Side-chain swaps in a minibinder against a phage RecA-dependent nuclease

The binder covers a surface formed by two helices and the neighbouring loops of a phage RecA-dependent nuclease from Burkholderiales. Much of this surface is hydrophobic or aromatic, with charged and polar side chains around it. The structures and outcomes described here are all computed, so every effect on binding is a prediction and not a measurement.

Target sequence, possibly a single domain of the protein: MTRAESAYLGKVARLGCACCQLLGVGEEDTPVEIHHIREGQGMAQRAPHWLAVPLCVPCHRGDRGVHGDRSILRQLKCTELELLSWVISRTQS

Starting binder, 69 residues in three helices: DLARRFRRALKEAKDEAEVKRVARAFLNDLFRQIAKAAGESYEDVYRDLPKEDARIVEAIIRQWRRRRR

Folding the sequences together gives this model.
Amino acid sequence: MTRAESAYLGKVARLGCACCQLLGVGEEDTPVEIHHIREGQGMAQRAPHWLAVPLCVPCHRGDRGVHGDRSILRQLKCTELELLSWVISRTQS
Amino acid sequence: DLARRFRRALKEAKDEAEVKRVARAFLNDLFRQIAKAAGESYEDVYRDLPKEDARIVEAIIRQWRRRRR
Repeated sequence: MTRAESAYLGKVARLGCACCQLLGVGEEDTPVEIHHIREGQGMAQRAPHWLAVPLCVPCHRGDRGVHGDRSILRQLKCTELELLSWVISRTQS
Repeated sequence: DLARRFRRALKEAKDEAEVKRVARAFLNDLFRQIAKAAGESYEDVYRDLPKEDARIVEAIIRQWRRRRR
């Protein structure tokens, strides 16, 4: 992982959980994990670090999270790509 | 914003050729915004993405087909 990628992922992580923010819930200090977008990926493949979103443990690996039954995305009525677009827009402000 | 324009353009798309054009425009803009956020050139960011670009476009087309029902 390059310095540029590492710096970028640090900026992304400091935004906090994207899903919680879109839902208007959660605490500001909740730790996040970096989720690489699964859209367009095959089994056992991972997207480049550029295609990453910050998610708290429940939204990332929880039963309803993106690695669970993905109902969090249905609740938000968005795709992972739309979630990524939202994240990127936050880095611009 | 980018996501809103993308969602609207997909809803108005009438065939797969239109969906493909919309998807490519969205991804081009998205990758340029990522490059800006990272302080990198678009070319350096895209160097890592050619396979992902193609796969994501196909996923968008597949998802559009499902939503037409």

At the start, binder helix 2 lies across target Y8, W50, L51, L84, S85 and I88. Helix 3 meets target P48, W50, L51 and L81, and R7 on helix 1 forms a salt bridge with target E82. Each round applies a few swaps to the incumbent, the best design so far, and is judged against it. Swaps always refer to binder residues.

Round 1 tests F26Y+I60M, and predicted affinity is lower. On helix 2, F26 rests against target S85, whereas the tyrosine hydrogen-bonds to S85 and to the backbone of target L81, which it also packs against. Methionine at position 60 in helix 3 keeps the isoleucine's contact with L81. The added hydrogen bonds do not account for a loss, although burying a hydroxyl carries a desolvation cost that may offset them.

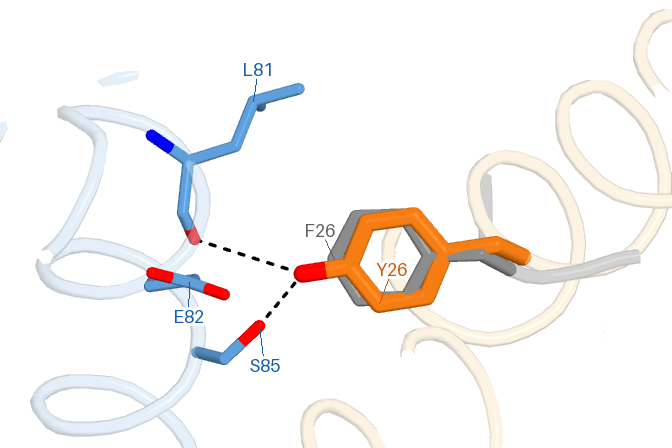
F26Y beside target L81, E82 and S85, with the old side chain in gray, the new one in orange and target residues in blue. Dashes in these pictures mark polar contacts in a single prediction; the discussion ignores those that don't recur across predictions.

In round 2, E40K+L49K gives a large predicted loss. In the incumbent, loop residue E40 touches target A4, and L49 in helix 3 packs against target P48 and L51. The variant has no reliably modelled pose, so its contacts are unknown. A charged lysine plausibly suits that nonpolar patch poorly, but the charge reversal at position 40 may also contribute.

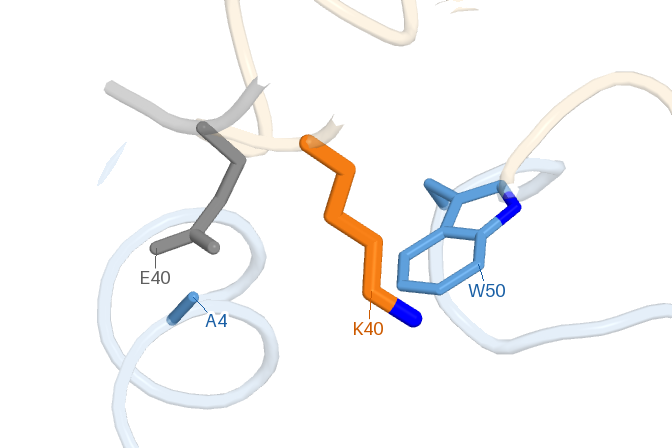
E40K with target A4 and W50.

Round 3 brings A38I+E40L and a large predicted loss, with no dependable placement of the binder. A38, at the end of helix 2, normally sits against target Y8 and W50, while E40 lies by target A4. An alanine so close to aromatic rings may leave too little room for a branched side chain.

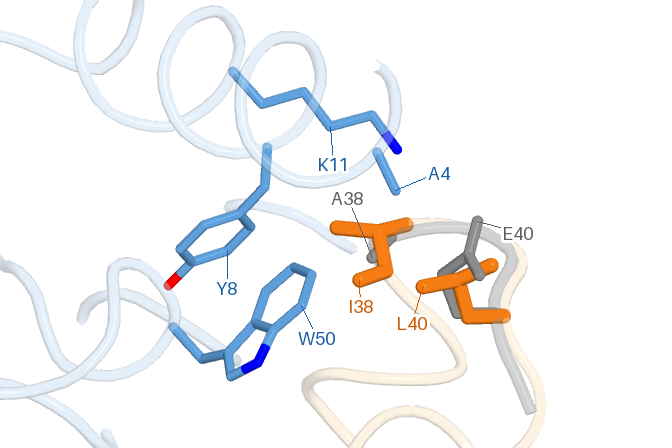
A38I+E40L with target A4, Y8, K11 and W50.

With K36T+E52Y+Q63Y in round 4, predicted affinity is lower. Binder E52 in helix 3 hydrogen-bonds to target Q41 and touches P48. Tyrosine gives up that bond, spreads over target G40, Q41, R46, A47 and P48, and bonds to the R46 backbone. Binder Y63 settles against target T79, which the glutamine only grazed, and position 36 stays marginal to target Q92. Meanwhile binder I34 loses target Y8, so the extra loop contact may come at the expense of helix 2.

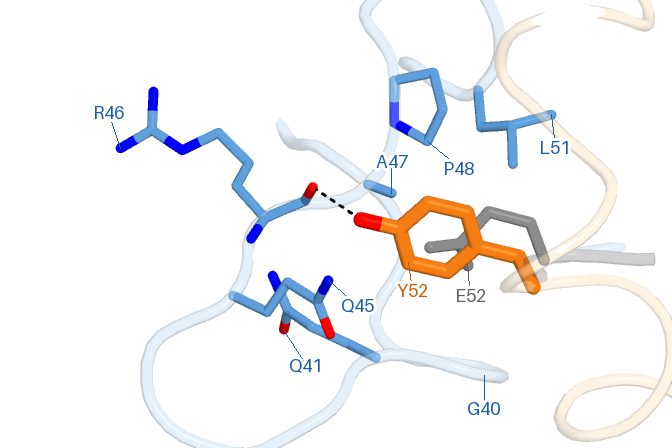
E52Y with target G40, Q41, Q45, R46, A47, P48 and L51.

Round 5, I34L+L49S, produces a large predicted loss. Leucine at position 34 in helix 2 retains the isoleucine's partners, target Y8, W50 and I88. Serine at 49, however, has no stable contact where leucine covered target P48 and L51. Binder R55 also leaves target G40, while F26 picks up target L81. The uncovered hydrophobic patch is the likeliest cause, though the altered shape at 34 could matter too.

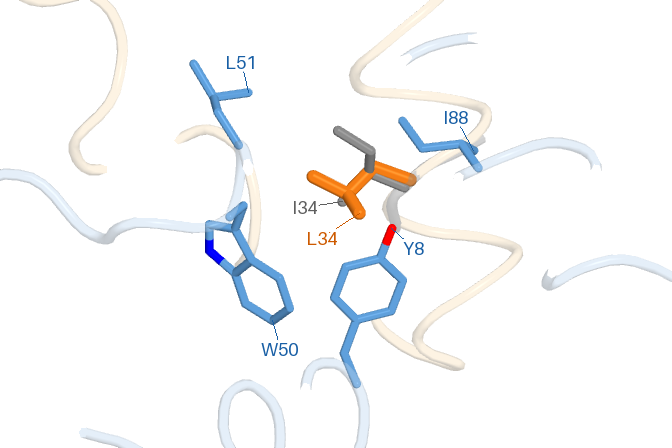
I34L with target Y8, W50, L51 and I88.

For L30F+E40F in round 6, predicted affinity is far lower, and the modelled pose is too uncertain to interpret. The incumbent's L30, in the middle of helix 2, fits against target L84, S85 and I88. A rigid ring could crowd this helix-to-helix contact, but its effect cannot be separated from that of the second phenylalanine, which replaces the glutamate by target A4.

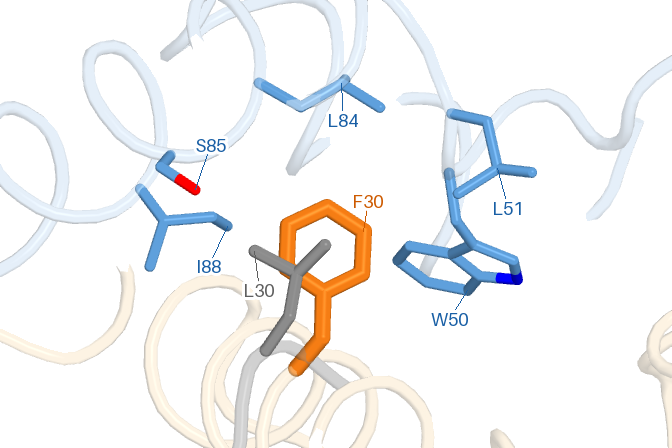
L30F with target W50, L51, L84, S85 and I88.

Round 7 combines K36S+V45E, for a large predicted loss and no trustworthy pose. Binder K36 only brushes target Q92, whereas V45 in helix 3 packs against target W50. This makes V45E the more likely culprit, since it puts a carboxylate where a nonpolar side chain met the indole ring.

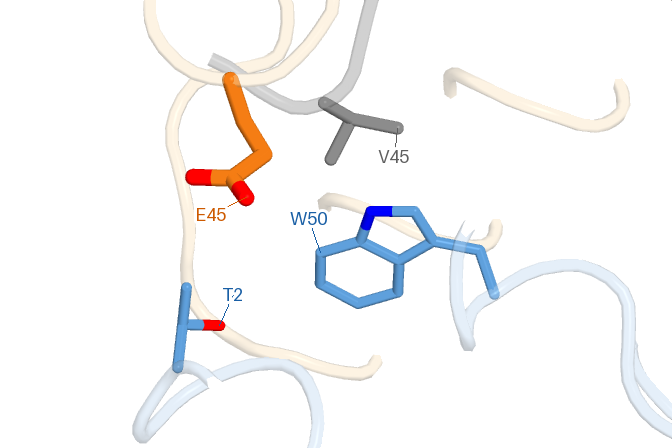
V45E with target T2 and W50.

In round 8, L49F+E52I lowers predicted affinity. The phenylalanine keeps target P48 and L51 and adds W50. The isoleucine stays on P48 but cannot make the glutamate's hydrogen bond to target Q41, and binder Q33 gains a contact with target I88. These contacts do not clearly explain the loss; two bulky side chains may simply fit this loop less well.

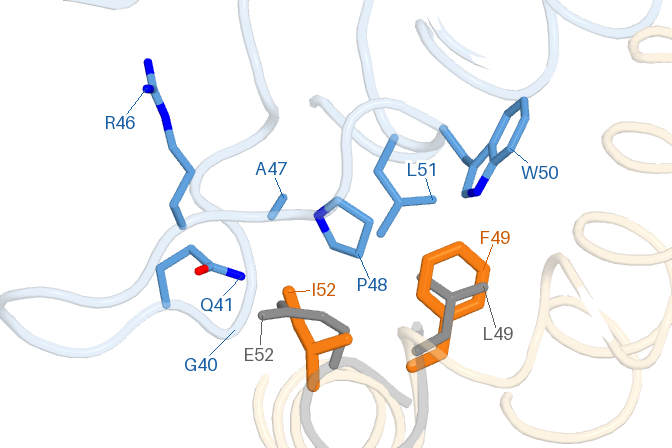
L49F+E52I with target G40, Q41, R46, A47, P48, W50 and L51.

Round 9 tests L2F+E40L and leaves predicted affinity essentially unchanged. Position 2 in helix 1 hardly reaches target S85 with either side chain. Leucine at 40 keeps target A4 and adds W50, and binder Q33 again meets target I88. Because E40L is tolerated here, A38I becomes the probable source of the loss in round 3.

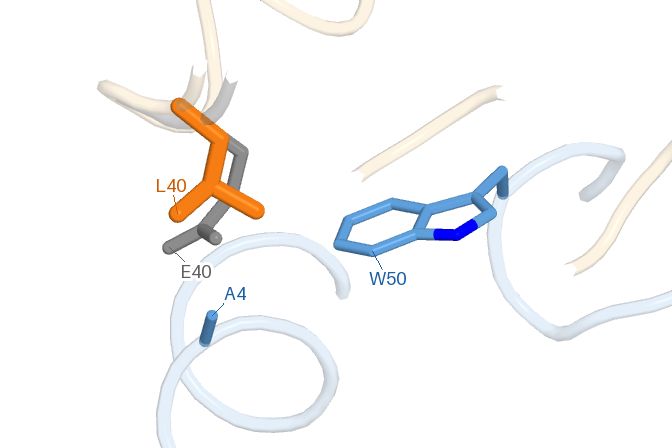
E40L with target A4 and W50.

The swaps of round 10, I34M+D48E, give a predicted loss. Methionine holds target Y8, W50 and I88 and extends to L51. In helix 3, the longer glutamate touches target T2 and hydrogen-bonds to W50, but like the aspartate it remains near the negative charge of target E5. Binder Q33 gains target I88 as R55 loses target G40. The contacts offer no clear cause, although flexible methionine may pay more to be held in place than isoleucine.

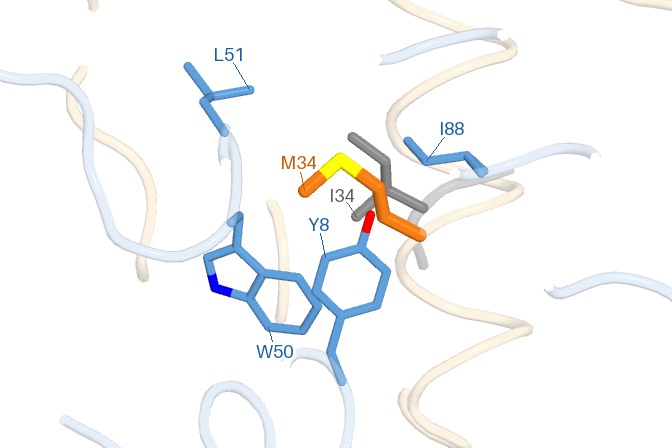
I34M with target Y8, W50, L51 and I88.

Round 11 introduces Q33M+E52A, and predicted affinity is higher. Methionine in helix 2 preserves the backbone hydrogen bond to target Q92 and adds packing against I88 and S89. Alanine at 52 still touches target P48 without the bond to Q41, which suggests that this bond is dispensable. Binder F26 also reaches target L81. Better coverage of the target helix and less bulk at the loop may both help, and the pair enters the incumbent.

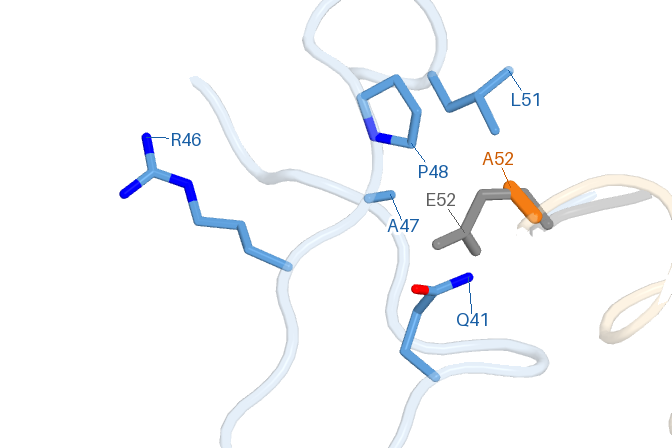
E52A with target Q41, R46, A47, P48 and L51.

In round 12, L2Q+I34T+I56P causes a large predicted loss, and no credible pose emerges. Binder L2 is peripheral, but I34 packs against target Y8, W50 and I88, and I56 against target L81. Threonine would shrink a central hydrophobic contact and make it more polar, while proline would probably disrupt helix 3. Either could be enough.

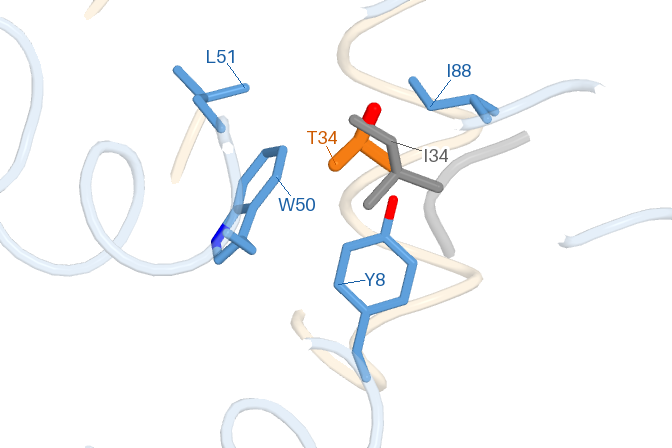
I34T with target Y8, W50, L51 and I88.

Predicted affinity for F31E+L49I, in round 13, is lower. Binder F31 in helix 2 only skims target L51 in this incumbent, and glutamate makes no lasting contact. Isoleucine at 49 keeps the leucine's current partners, target P48, W50 and L51. Binder R55 and A59 gain target Q45 and E39, respectively. With so little lost at the interface, the cost may lie in placing a charge among the binder's own hydrophobic residues.

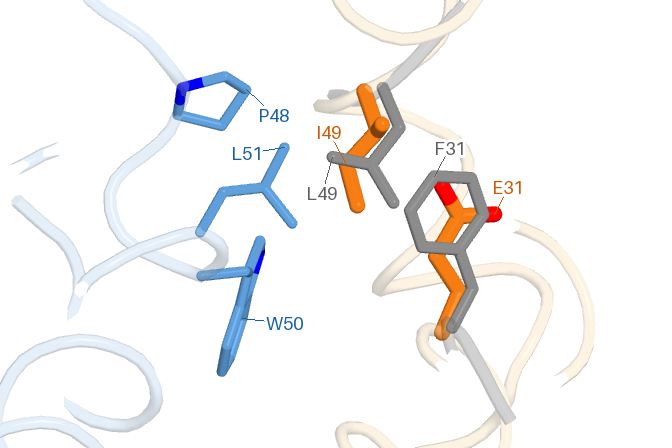
F31E+L49I with target P48, W50 and L51.

Round 14 applies F26K+L49I+I60F, with a large predicted loss. Lysine at 26 hydrogen-bonds to target S85 but abandons the phenylalanine's packing on L81 and S85. Isoleucine at 49 loses target P48, while phenylalanine at 60 stays on L81. Binder A3, L30 and M33 also lose target E82, L84 and S89, respectively. The pattern suggests loosening along the whole target helix, perhaps starting from the charge at 26.

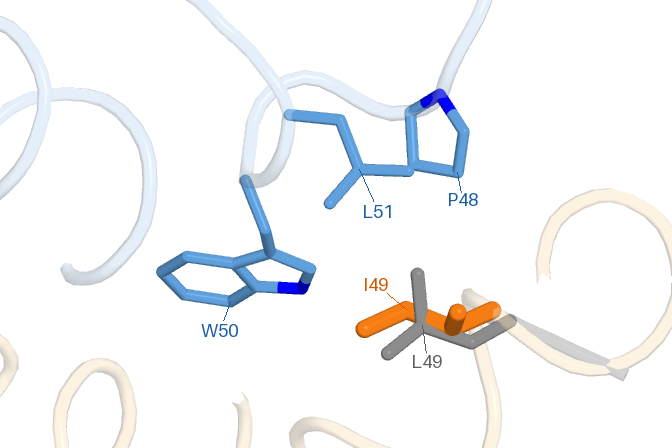
L49I with target P48, W50 and L51.

E40I+A52I, in round 15, results in a predicted loss. Loop position 40 trades target A4 for W50, and isoleucine at 52 touches only target P48, as alanine does. Binder D48 gains target P48, but L49 loses target W50. The added bulk at 52 thus finds no new partner and may displace helix 3, consistent with rounds 4 and 8.

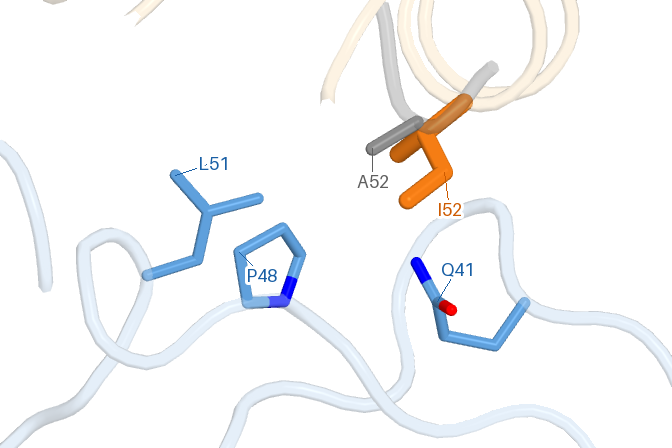
A52I with target Q41, P48 and L51.

Round 16 tests A3L+F6Y and yields a predicted gain. Both swaps lie in helix 1. Leucine keeps the alanine's contact with target E82, and tyrosine packs against E82 where phenylalanine had no consistent partner. Binder R7 adds a hydrogen bond to the backbone of target K77, and binder L27 reaches target L81. Helix 1 appears to seat more fully, and both swaps are carried forward without either being singled out.

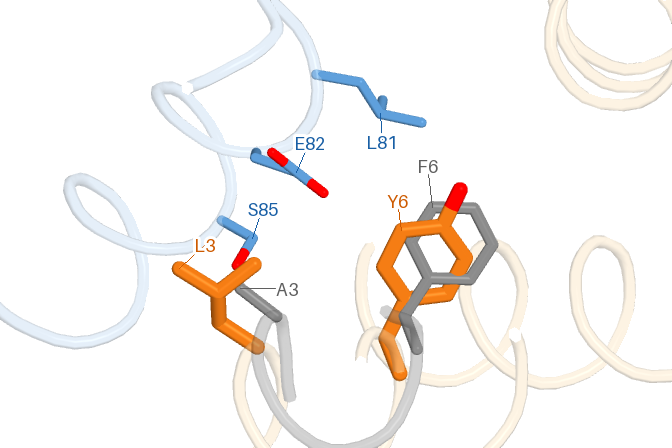
A3L+F6Y with target L81, E82 and S85.

In round 17, R24D+A37I+V45I gives a large predicted gain. Binder A37 in helix 2 touches target Y8 and makes a backbone hydrogen bond to K11. Isoleucine keeps both and also packs against target K11, I88, T91 and Q92, apparently filling space between the two target helices. Position 45 stays on target W50, and position 24 has no steady contact before or after. Binder L3 gains target S85 and F31 regains target L51, while M33 loses its backbone bond to target Q92. The contacts point to A37I, but no variant isolates it, and all three swaps join the incumbent.

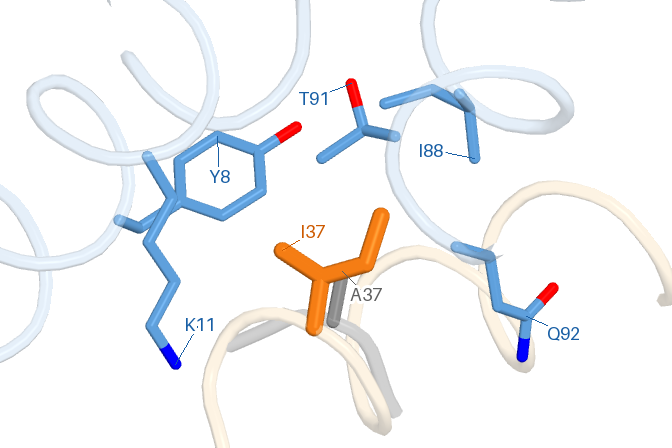
A37I with target Y8, K11, I88, T91 and Q92.

This incumbent is the best design overall, carrying A3L+F6Y+R24D+Q33M+A37I+V45I+E52A. Its predicted affinity is far higher than that of the starting binder, and its interface is modelled with confidence.

Final binder sequence: DLLRRYRRALKEAKDEAEVKRVADAFLNDLFRMIAKIAGESYEDIYRDLPKADARIVEAIIRQWRRRRR

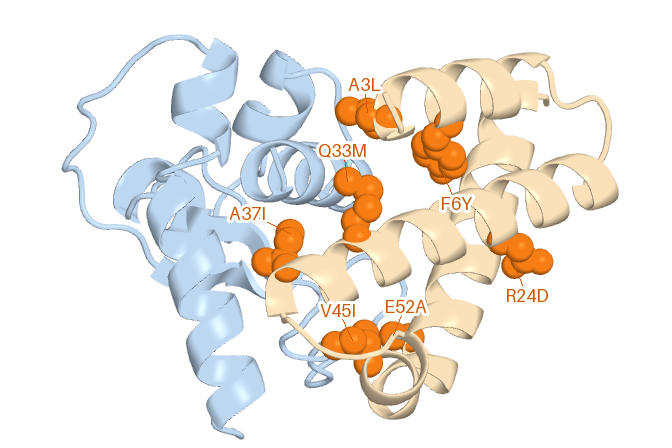
The whole final complex, with the target in pale blue, the binder in pale orange and the side chains that differ from the start as orange spheres.

The predictions favor a continuous hydrophobic face on binder helix 2, though the position-by-position preferences are inferred from combined swaps. F26, L30 and M33 follow the target helix from L81 to Q92, I34 bridges target Y8, W50 and I88, and I37 reaches between the target helices. Position 38 appears to need a small side chain against target Y8 and W50.

On binder helix 3, the favored arrangement is valine or isoleucine at 45 against target W50, leucine at 49 over target P48, W50 and L51, alanine at 52, and isoleucines at 56 and 60 on target L81. On helix 1, it is L3 and Y6 around target E82, with R7 supplying the salt bridge.

The predictions argue against charged or small polar side chains at binder positions 26, 31, 34, 45 and 49, extra bulk at 30, 38 and 52, and proline within helix 3. Even conservative replacements of binder I34 and L49 appear only in designs with lower predicted affinity. Added hydrogen bonds do not reliably bring a predicted gain on this surface, where close nonpolar fit seems to matter more.